# Reshaping an antibody interface on a PAS domain

The antibody fragment studied here covers an acidic loop, nearby helical residues and two strands joined by a turn on a PAS domain-containing protein from Gammaproteobacteria. All structures and binding outcomes are computer predictions, not laboratory measurements.

Target: MLFGRKSRAVESAAKDEDLAWRLDAIGQNVATIRFTPDGQILSANPLFLAAVGYSADELVGKHHRIFCDEDYQASAAYVRFWKELASGTPQRGVFKRLRRDGTPVWLEATYFPVKNAEGAVVEVQKIAA

Starting binder: VH: DVQLQESGPSLVKPSQTLSLTCSVTGDSISSRKWSWIRKFPGNRLEYMGFVNYGGGTNYNPSLKSRISITRDTSKNQYYLDLNSVTTEDTATYYCANGSLTYWGQGTLVTVSA VL: DIVLTQSPATLSVTPGNSVSLSCRASQSILKALHWYQQKSHESPRLLIKYADELESGIPSRFSGSGSGTDFTLSINSVETEDFGMYFCQQDFDSHRTFGGGTKLEIK

Co-folded model of the target and the binder:
Amino acid sequence: MLFGRKSRAVESAAKDEDLAWRLDAIGQNVATIRFTPDGQILSANPLFLAAVGYSADELVGKHHRIFCDEDYQASAAYVRFWKELASGTPQRGVFKRLRRDGTPVWLEATYFPVKNAEGAVVEVQKIAA
Amino acid sequence: DVQLQESGPSLVKPSQTLSLTCSVTGDSISSRKWSWIRKFPGNRLEYMGFVNYGGGTNYNPSLKSRISITRDTSKNQYYLDLNSVTTEDTATYYCANGSLTYWGQGTLVTVSA
Amino acid sequence: DIVLTQSPATLSVTPGNSVSLSCRASQSILKALHWYQQKSHESPRLLIKYADELESGIPSRFSGSGSGTDFTLSINSVETEDFGMYFCQQDFDSHRTFGGGTKLEIK
Repeated sequence: MLFGRKSRAVESAAKDEDLAWRLDAIGQNVATIRFTPDGQILSANPLFLAAVGYSADELVGKHHRIFCDEDYQASAAYVRFWKELASGTPQRGVFKRLRRDGTPVWLEATYFPVKNAEGAVVEVQKIAA
Repeated sequence: DVQLQESGPSLVKPSQTLSLTCSVTGDSISSRKWSWIRKFPGNRLEYMGFVNYGGGTNYNPSLKSRISITRDTSKNQYYLDLNSVTTEDTATYYCANGSLTYWGQGTLVTVSA
Repeated sequence: DIVLTQSPATLSVTPGNSVSLSCRASQSILKALHWYQQKSHESPRLLIKYADELESGIPSRFSGSGSGTDFTLSINSVETEDFGMYFCQQDFDSHRTFGGGTKLEIK
């Protein structure tokens, strides 16, 4: 007859579920989008999709530059923005972005580098209002 | 370098349609958003609208019943049609990119009987 | 519509002196305010973008400031080539608007 003790695997699974629920609650309440360190779009939640007027199918695999004015996307400042994120420096502010129809949306946002255990940036998370 | 040049009639009669062409060189018209702006006598500037990458448009609400902005990507040109003009539409018309950093030289259109 | 009110309508200045031009928005537009110069028989030229960012190739005697509703274009030590019209323009929302302009003329 086995007595129920939590193993390390069971405790790790419970922590993983708790983190997943907290991340889901955040994603249901703020606009979010994830990128590779060089700016390719990995996923976006429904609030972000509504804010920019794109469907998920239109975004995945595209680059963040599709949300930017063409002069900005060609600028040294834009190159520096992604270089700083890829090196671990967060970016925050109020950003002018373009909806699918070309009209502006102003997003108060923070871009967070997400690091692995070795400290290397593996993705960038954006939250926006 | 991106260059824009307006062309079209310099004189249009009231009630007719004012039609202008903007010819673009140095970039593909499909890669940018493109605008029309006009300057009235007395130095008042008015933003008229744009055509977006995919051909969608956004117009000044005061003009939206009369204005059409279209493009032809094969000719690298975009167009302004302004219907039912009056003498109040006399202005210098400019084409420009979406960020208003590249402007054409402007063309004066006079609406007179 | 977001209304931009420029003052003064005309500003007379002796070259070498400094001036400030005002643009006021009817609602907050954050920093979505741009400044243009237009000389006689020329197209508008962008000077300042996003309230305070100097456009490449524009002399450093031009500067901009402000946020929200009140914006200022400053010209330090006006030169003879600076005379002409100055317009503010907002692109905060989907409908862009221009101010009525300030004429900078020689005193």

Numbering runs sequentially along each chain rather than following an antibody scheme. Binder residues are labelled heavy or light, and all others belong to the target. Each variant is built on the running best and compared with it.

## 1. Heavy Asn58His + light Asp93Ser

Heavy Asn58 only grazes target Thr103, as light Asp93 does Pro104. The model says these swaps greatly weaken the interface. It finds no reliable pose, and such faint original contacts do not explain why. The starting design stays.

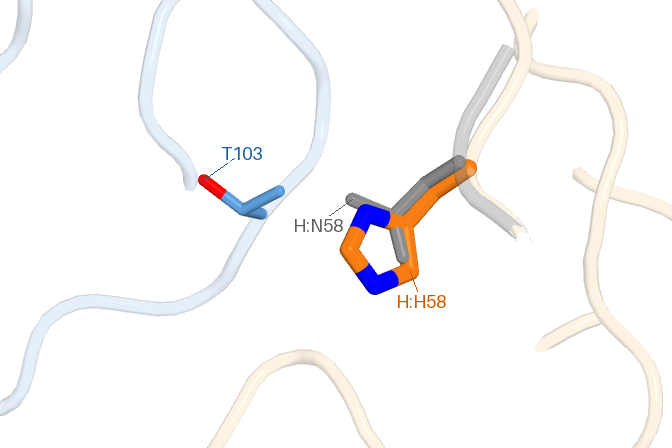
Heavy Asn58His beside target Thr103, with the old side chain gray, the new one orange and target residues blue. Here and below, any dashes link polar atoms that lie close in one sampled model; the text counts only contacts that most of the models share.

## 2. Heavy Lys33Arg + light Asp91Glu

Heavy Lys33 hydrogen-bonds through its backbone to target Glu70 and also bonds to the Gly102 backbone. Light Asp91 forms a salt bridge with Lys96. The pair makes predicted binding much stronger and becomes the running best.

Heavy Arg33 keeps both bonds, adds salt bridges to Asp69 and Glu70, and lies against Leu98 and Gly102. Light Glu91 retains its bridge and gains a backbone bond to Trp106. Arginine's broad, charged tip plausibly suits the acidic loop, though neither swap is tested alone.

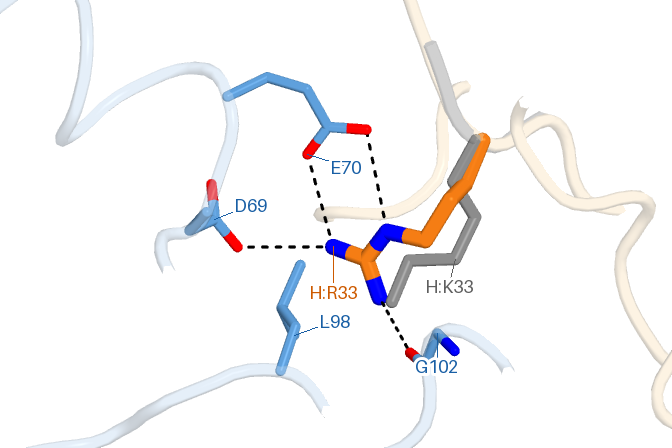
Heavy Lys33Arg with target Asp69, Glu70, Leu98 and Gly102.

## 3. Light Leu30Asp + light Phe92Trp

Both original residues rest against target Trp106, and light Phe92 also makes a backbone hydrogen bond to it. The predicted outcome for target engagement is a large loss, so the pair is dropped. No dependable pose emerges. A charge beside the tryptophan or a bulkier ring could disturb this hydrophobic cluster.

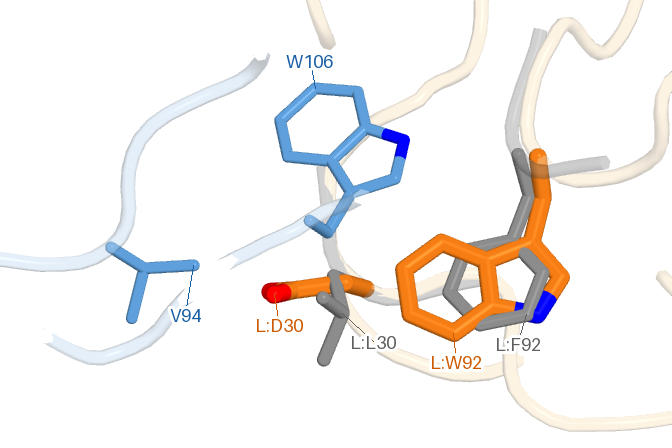
Light Phe92Trp and Leu30Asp, overlaid on the earlier pose, with target Val94 and Trp106.

## 4. Heavy Gly54Phe + heavy Gly56Ile + heavy Ser99Thr

Neither glycine has a lasting target contact, while heavy Ser99 hydrogen-bonds to Asp71. In the model, this variant outperforms the running best and replaces it.

Heavy Phe54 now meets target Tyr54 and Arg100, and heavy Ile56 meets Arg100 and Asp101. Heavy Thr99 keeps the hydrogen bond while nestling against Asp69 and Asp71. Elsewhere, light Tyr50 gains a bond to Asp69, while heavy Tyr53 and light Glu91 lose theirs to Glu70 and Trp106. Together, the swaps probably help by filling empty space.

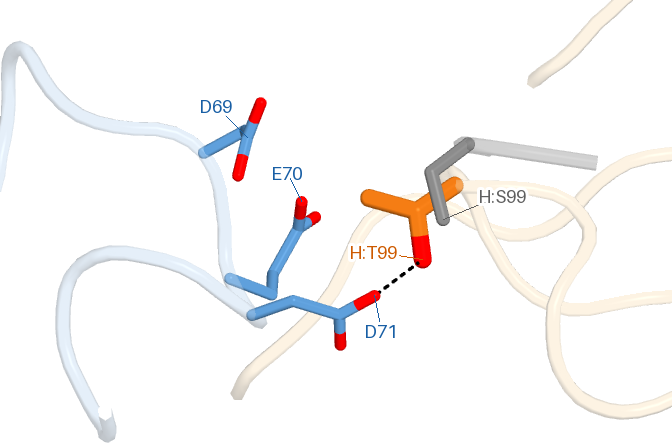
Heavy Ser99Thr with target Asp69, Glu70 and Asp71.

## 5. Heavy Phe50Tyr + heavy Phe54Trp + light Asp93Phe

Heavy Phe50 covers target Asp101 and Gly102, heavy Phe54 contacts Tyr54 and Arg100, and light Asp93 skims Pro104. The model says the trio weakens the interface, and it is set aside.

Heavy Tyr50 hydrogen-bonds to the backbone from Asp101 to Thr103, and heavy Trp54 bonds to target Tyr54. However, heavy Arg33 loses its packing against Gly102, and heavy Arg32 its bridge to Asp71. The new bonds may not repay the cost of burying polar groups.

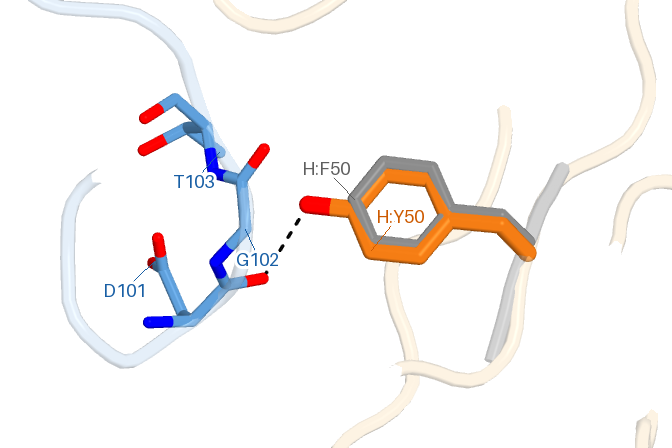
Heavy Phe50Tyr with target Asp101, Gly102 and Thr103.

## 6. Heavy Phe54Ser + light Leu30Arg

Heavy Phe54 leans on target Tyr54 and Arg100, and light Leu30 on Trp106. These swaps make predicted binding weaker and are not kept. Heavy Ser54 holds no stable contact, and light Arg30 touches Val94 instead of Trp106. Lost hydrophobic packing at either site is a likely cause.

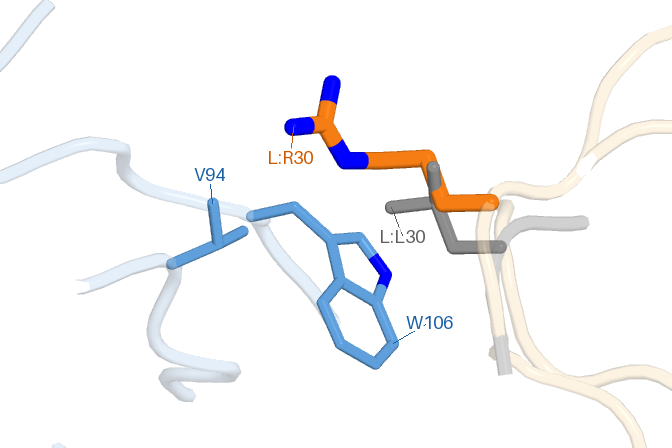
Light Leu30Arg with target Val94 and Trp106.

## 7. Heavy Ile56Asn + light Leu30Tyr

Heavy Ile56 spans target Arg100 and Asp101, while light Leu30 borders Trp106. The computed outcome for engagement is a loss, leaving the running best unchanged. Light Tyr30 reaches both Val94 and Trp106, but heavy Asn56 retains only Asp101. Uncovering Arg100 may outweigh the added contact.

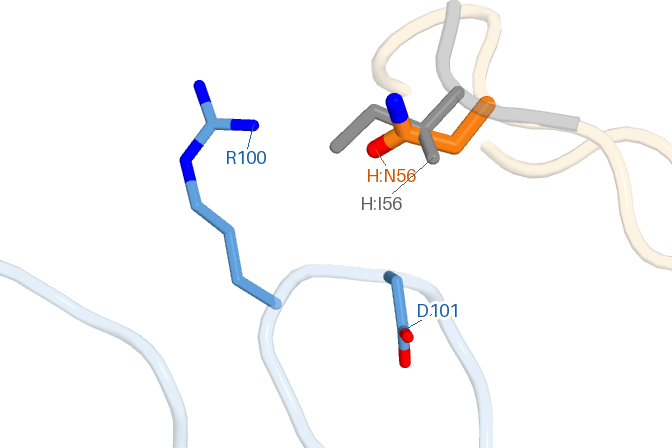
Heavy Ile56Asn with target Arg100 and Asp101.

## 8. Heavy Phe50Trp + heavy Ile56Val + light Ser94Leu

The original residues line the target's turn: heavy Phe50 at Asp101 and Gly102, heavy Ile56 at Arg100 and Asp101, and light Ser94 at Thr103. The variant is predicted to fall far short of the running best and is discarded. Its pose is uncertain, but two enlarged side chains might crowd the turn.

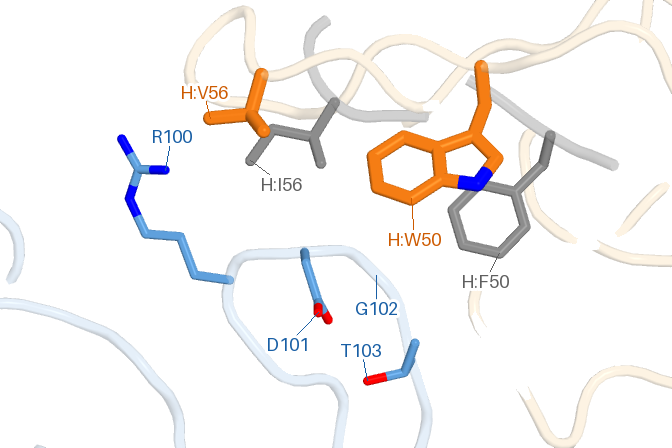
Heavy Phe50Trp and Ile56Val with target Arg100, Asp101, Gly102 and Thr103.

## 9. Light Tyr50Phe + light Glu91Ile

Light Tyr50 hydrogen-bonds to target Asp69 and Lys96 and packs against Lys96 and Trp106. Light Glu91 pairs with the charge on Lys96. The model says these swaps weaken the interface, so neither is retained.

The binder shifts, both new side chains touch Pro104, and heavy Arg33 leaves Gly102. Removing the hydroxyl and carboxylate strips Lys96 of its polar partners, which probably helped set the pose.

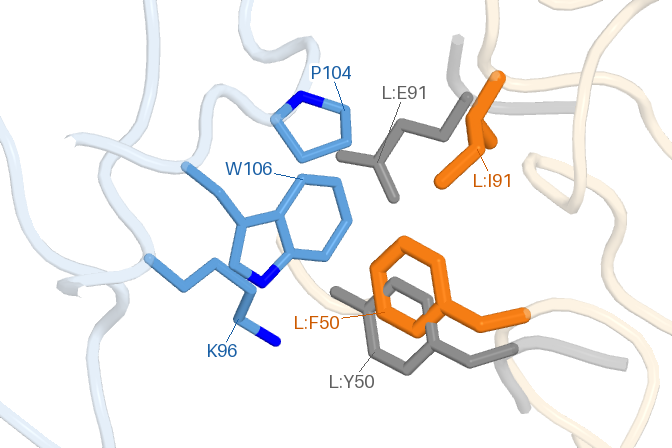
Light Tyr50Phe and Glu91Ile, with the binders superimposed, near target Lys96, Pro104 and Trp106.

## 10. Heavy Phe54Leu + light Asp93Ser

Heavy Phe54 touches target Tyr54 and Arg100, while light Asp93 hardly reaches Pro104. The pair leaves predicted binding about the same, and the running best stands.

Heavy Leu54 still covers Arg100, and heavy Tyr53 picks up a hydrogen bond to target Tyr54, so a nonaromatic hydrophobe may suffice. Light Ser93 remains peripheral. Its tolerance here casts suspicion on heavy Asn58His in variant 1.

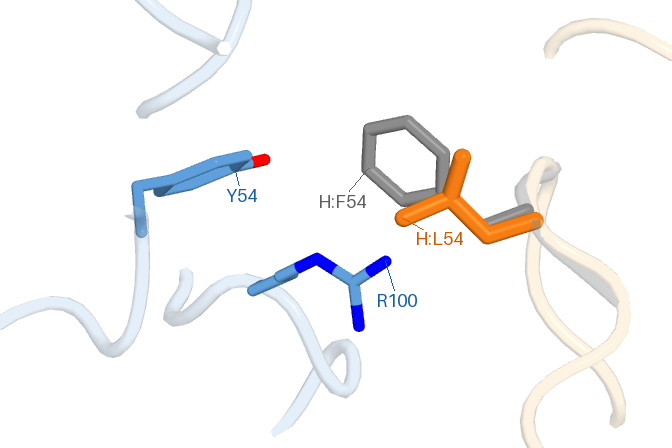
Heavy Phe54Leu with target Tyr54 and Arg100.

## 11. Heavy Thr99Tyr + light Ala32Phe

Heavy Thr99 fits against target Asp69 and Asp71, hydrogen-bonding to the latter, and light Ala32 abuts Trp106. The predicted outcome for engagement is a steep loss, and the variant is dropped. The model cannot place it reliably. One or both sites probably lack room for a ring.

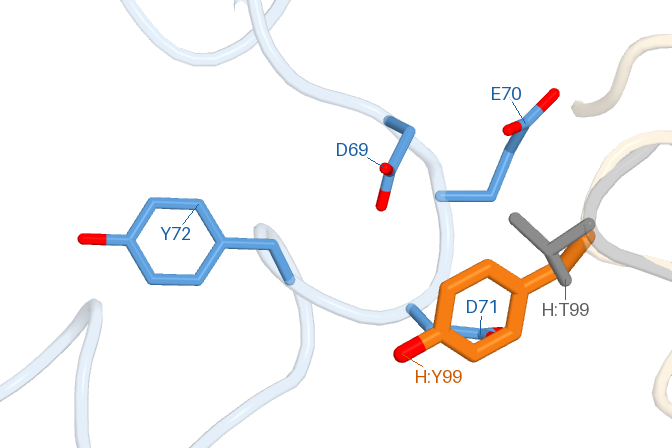
Heavy Thr99Tyr, overlaid on the earlier pose, with target Asp69, Glu70, Asp71 and Tyr72.

## 12. Heavy Arg33Asn + light Tyr50Gln + light Phe92Leu

Heavy Arg33 links target Glu70 with Leu98 and Gly102. Light Tyr50 contacts Asp69, Lys96 and Trp106, and light Phe92 holds Trp106. In the model, this variant underperforms the running best and goes no further.

Heavy Asn33 and light Gln50 make only glancing contacts, while light Leu92 keeps just the backbone bond. The smaller side chains apparently surrender too much reach and packing.

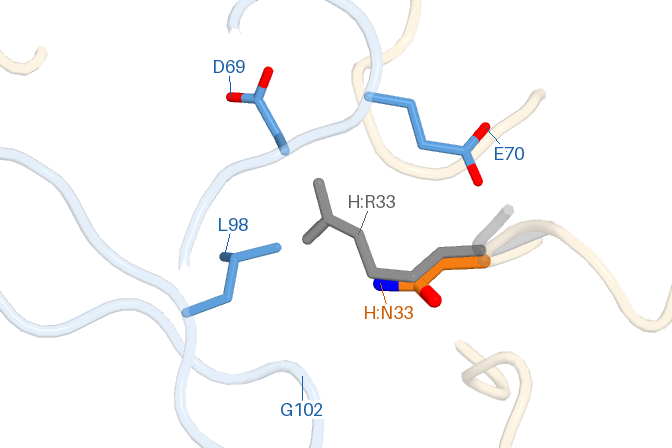
Heavy Arg33Asn with target Asp69, Glu70, Leu98 and Gly102.

## 13. Heavy Tyr53Gln + light Glu91Asp

Heavy Tyr53 brushes target Tyr54 and Ile66, and light Glu91 bridges to Lys96. The model says this pair strengthens the interface, making it the running best.

Heavy Gln53 has no persistent contact, and light Asp91 preserves the bridge. Heavy Arg32 trades Asp71 for Gln73, heavy Thr99 gains Glu70, and light Tyr50 leaves Trp106. The benefit may be indirect, as the swapped residues' own contacts do not explain it. The return to aspartate also points to heavy Arg33 as the likelier contributor in variant 2.

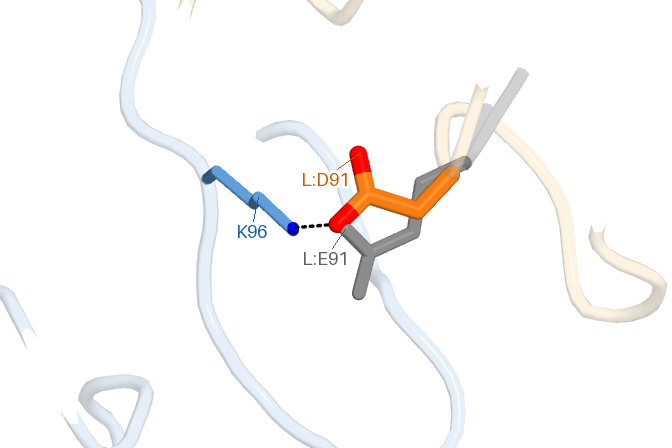
Light Glu91Asp with target Lys96.

## 14. Heavy Phe50Leu + light Ser94Thr

Heavy Phe50 lies over target Asp101 and Gly102, and light Ser94 meets Thr103. These swaps make predicted binding weaker and are left behind.

Light Thr94 keeps its contact, but heavy Leu50 loses hold of the turn, and the recent contacts with Gln73 and Glu70 disappear. A flat ring probably fits the exposed backbone at Gly102 better than a branched chain.

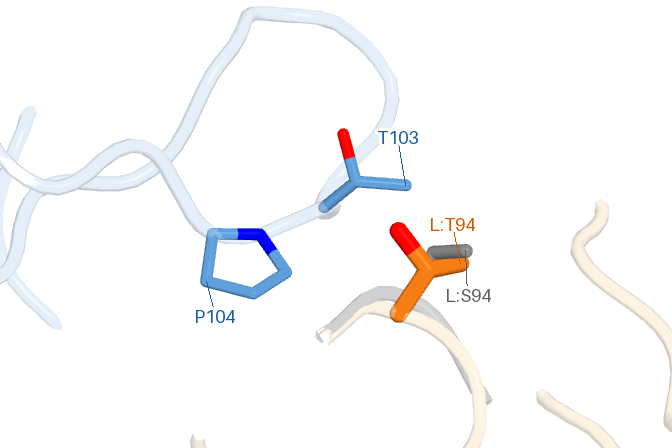
Light Ser94Thr with target Thr103 and Pro104.

## 15. Heavy Phe50Tyr + heavy Phe54Arg + light Phe92Leu

These phenylalanines cover, respectively, target Asp101 and Gly102, Tyr54 and Arg100, and Trp106. The computed outcome for engagement is a loss, so all three stay.

Heavy Tyr50 again bonds to the turn's backbone, and light Leu92 maintains contact with Trp106. Heavy Arg54 bonds to target Tyr54 but brings a positive charge beside Arg100. Repulsion may contribute, although heavy Tyr50 is also shared with variant 5.

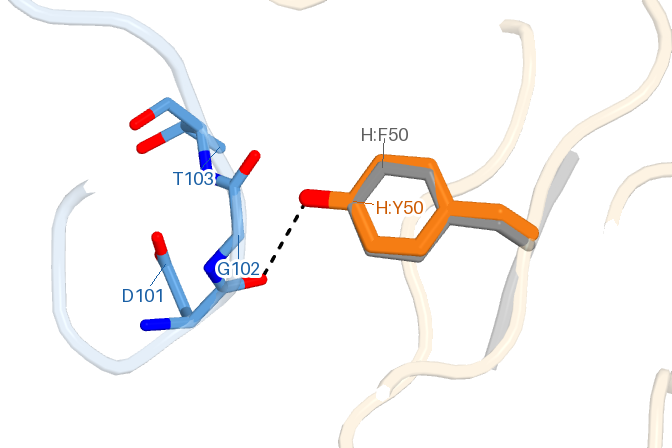
Heavy Phe50Tyr with target Asp101, Gly102 and Thr103.

## 16. Heavy Phe54Ser + heavy Ile56Leu + light Asp91Gly

Heavy Phe54 and Ile56 both pack against target Arg100, while light Asp91 pairs with Lys96. The variant is predicted to trail the running best by a wide margin and is discarded.

The binder moves, bringing heavy Ser54 to Lys62 and heavy Leu56 to Tyr54 and Glu58. The bridges to Lys96 and from heavy Arg33 to Glu70 vanish. Losing both charge pairing and packing likely unseats it.

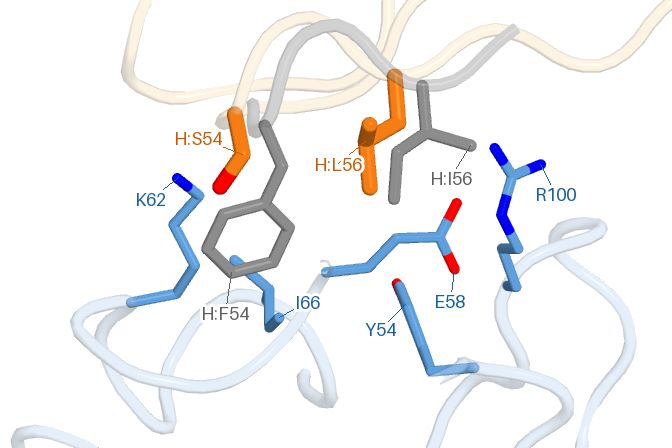
Heavy Ile56Leu and Phe54Ser, with the binders superimposed, near target Tyr54, Glu58, Lys62, Ile66 and Arg100.

## What this target wants

Variant 13 is the best overall, with a confidently modelled interface and much stronger predicted binding than the start. It carries heavy Lys33Arg + Tyr53Gln + Gly54Phe + Gly56Ile + Ser99Thr, and its light chain is back to the original.

Final binder: VH: DVQLQESGPSLVKPSQTLSLTCSVTGDSISSRRWSWIRKFPGNRLEYMGFVNQFGITNYNPSLKSRISITRDTSKNQYYLDLNSVTTEDTATYYCANGTLTYWGQGTLVTVSA VL: DIVLTQSPATLSVTPGNSVSLSCRASQSILKALHWYQQKSHESPRLLIKYADELESGIPSRFSGSGSGTDFTLSINSVETEDFGMYFCQQDFDSHRTFGGGTKLEIK

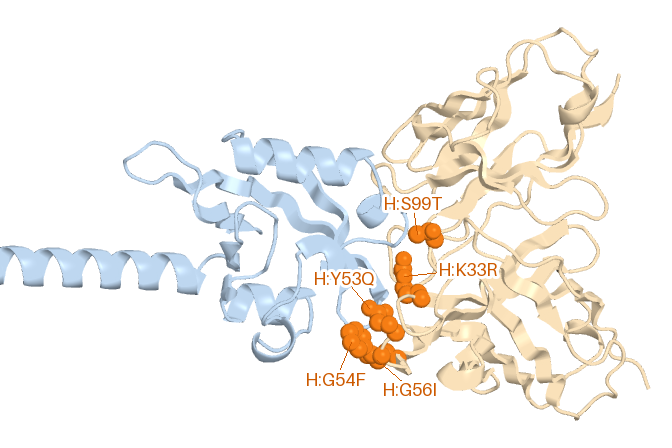
The final complex, with the target pale blue, the binder pale orange and side chains that differ from the start as orange spheres.

Because swaps come in groups, preferences at single positions remain inferences. At the acidic loop, the predictions favor arginine at heavy 33 to reach Glu70, and small hydroxyl side chains at heavy 99 and 101 for Asp71. Target Lys96 is best served by an acid at light 91 and tyrosine at light 50.

Around the turn, they favor phenylalanine at heavy 50, phenylalanine or leucine at heavy 54, isoleucine at heavy 56 and serine at light 94. Target Trp106 suits a hydrophobic rim of light Leu30, Ala32 and Phe92.

They argue against bulky rings at heavy 99 or light 32, charges at light 30, positive charge beside Arg100 and leaving Lys96 unpaired. Extra hydrogen bonds alone do not ensure better predicted binding.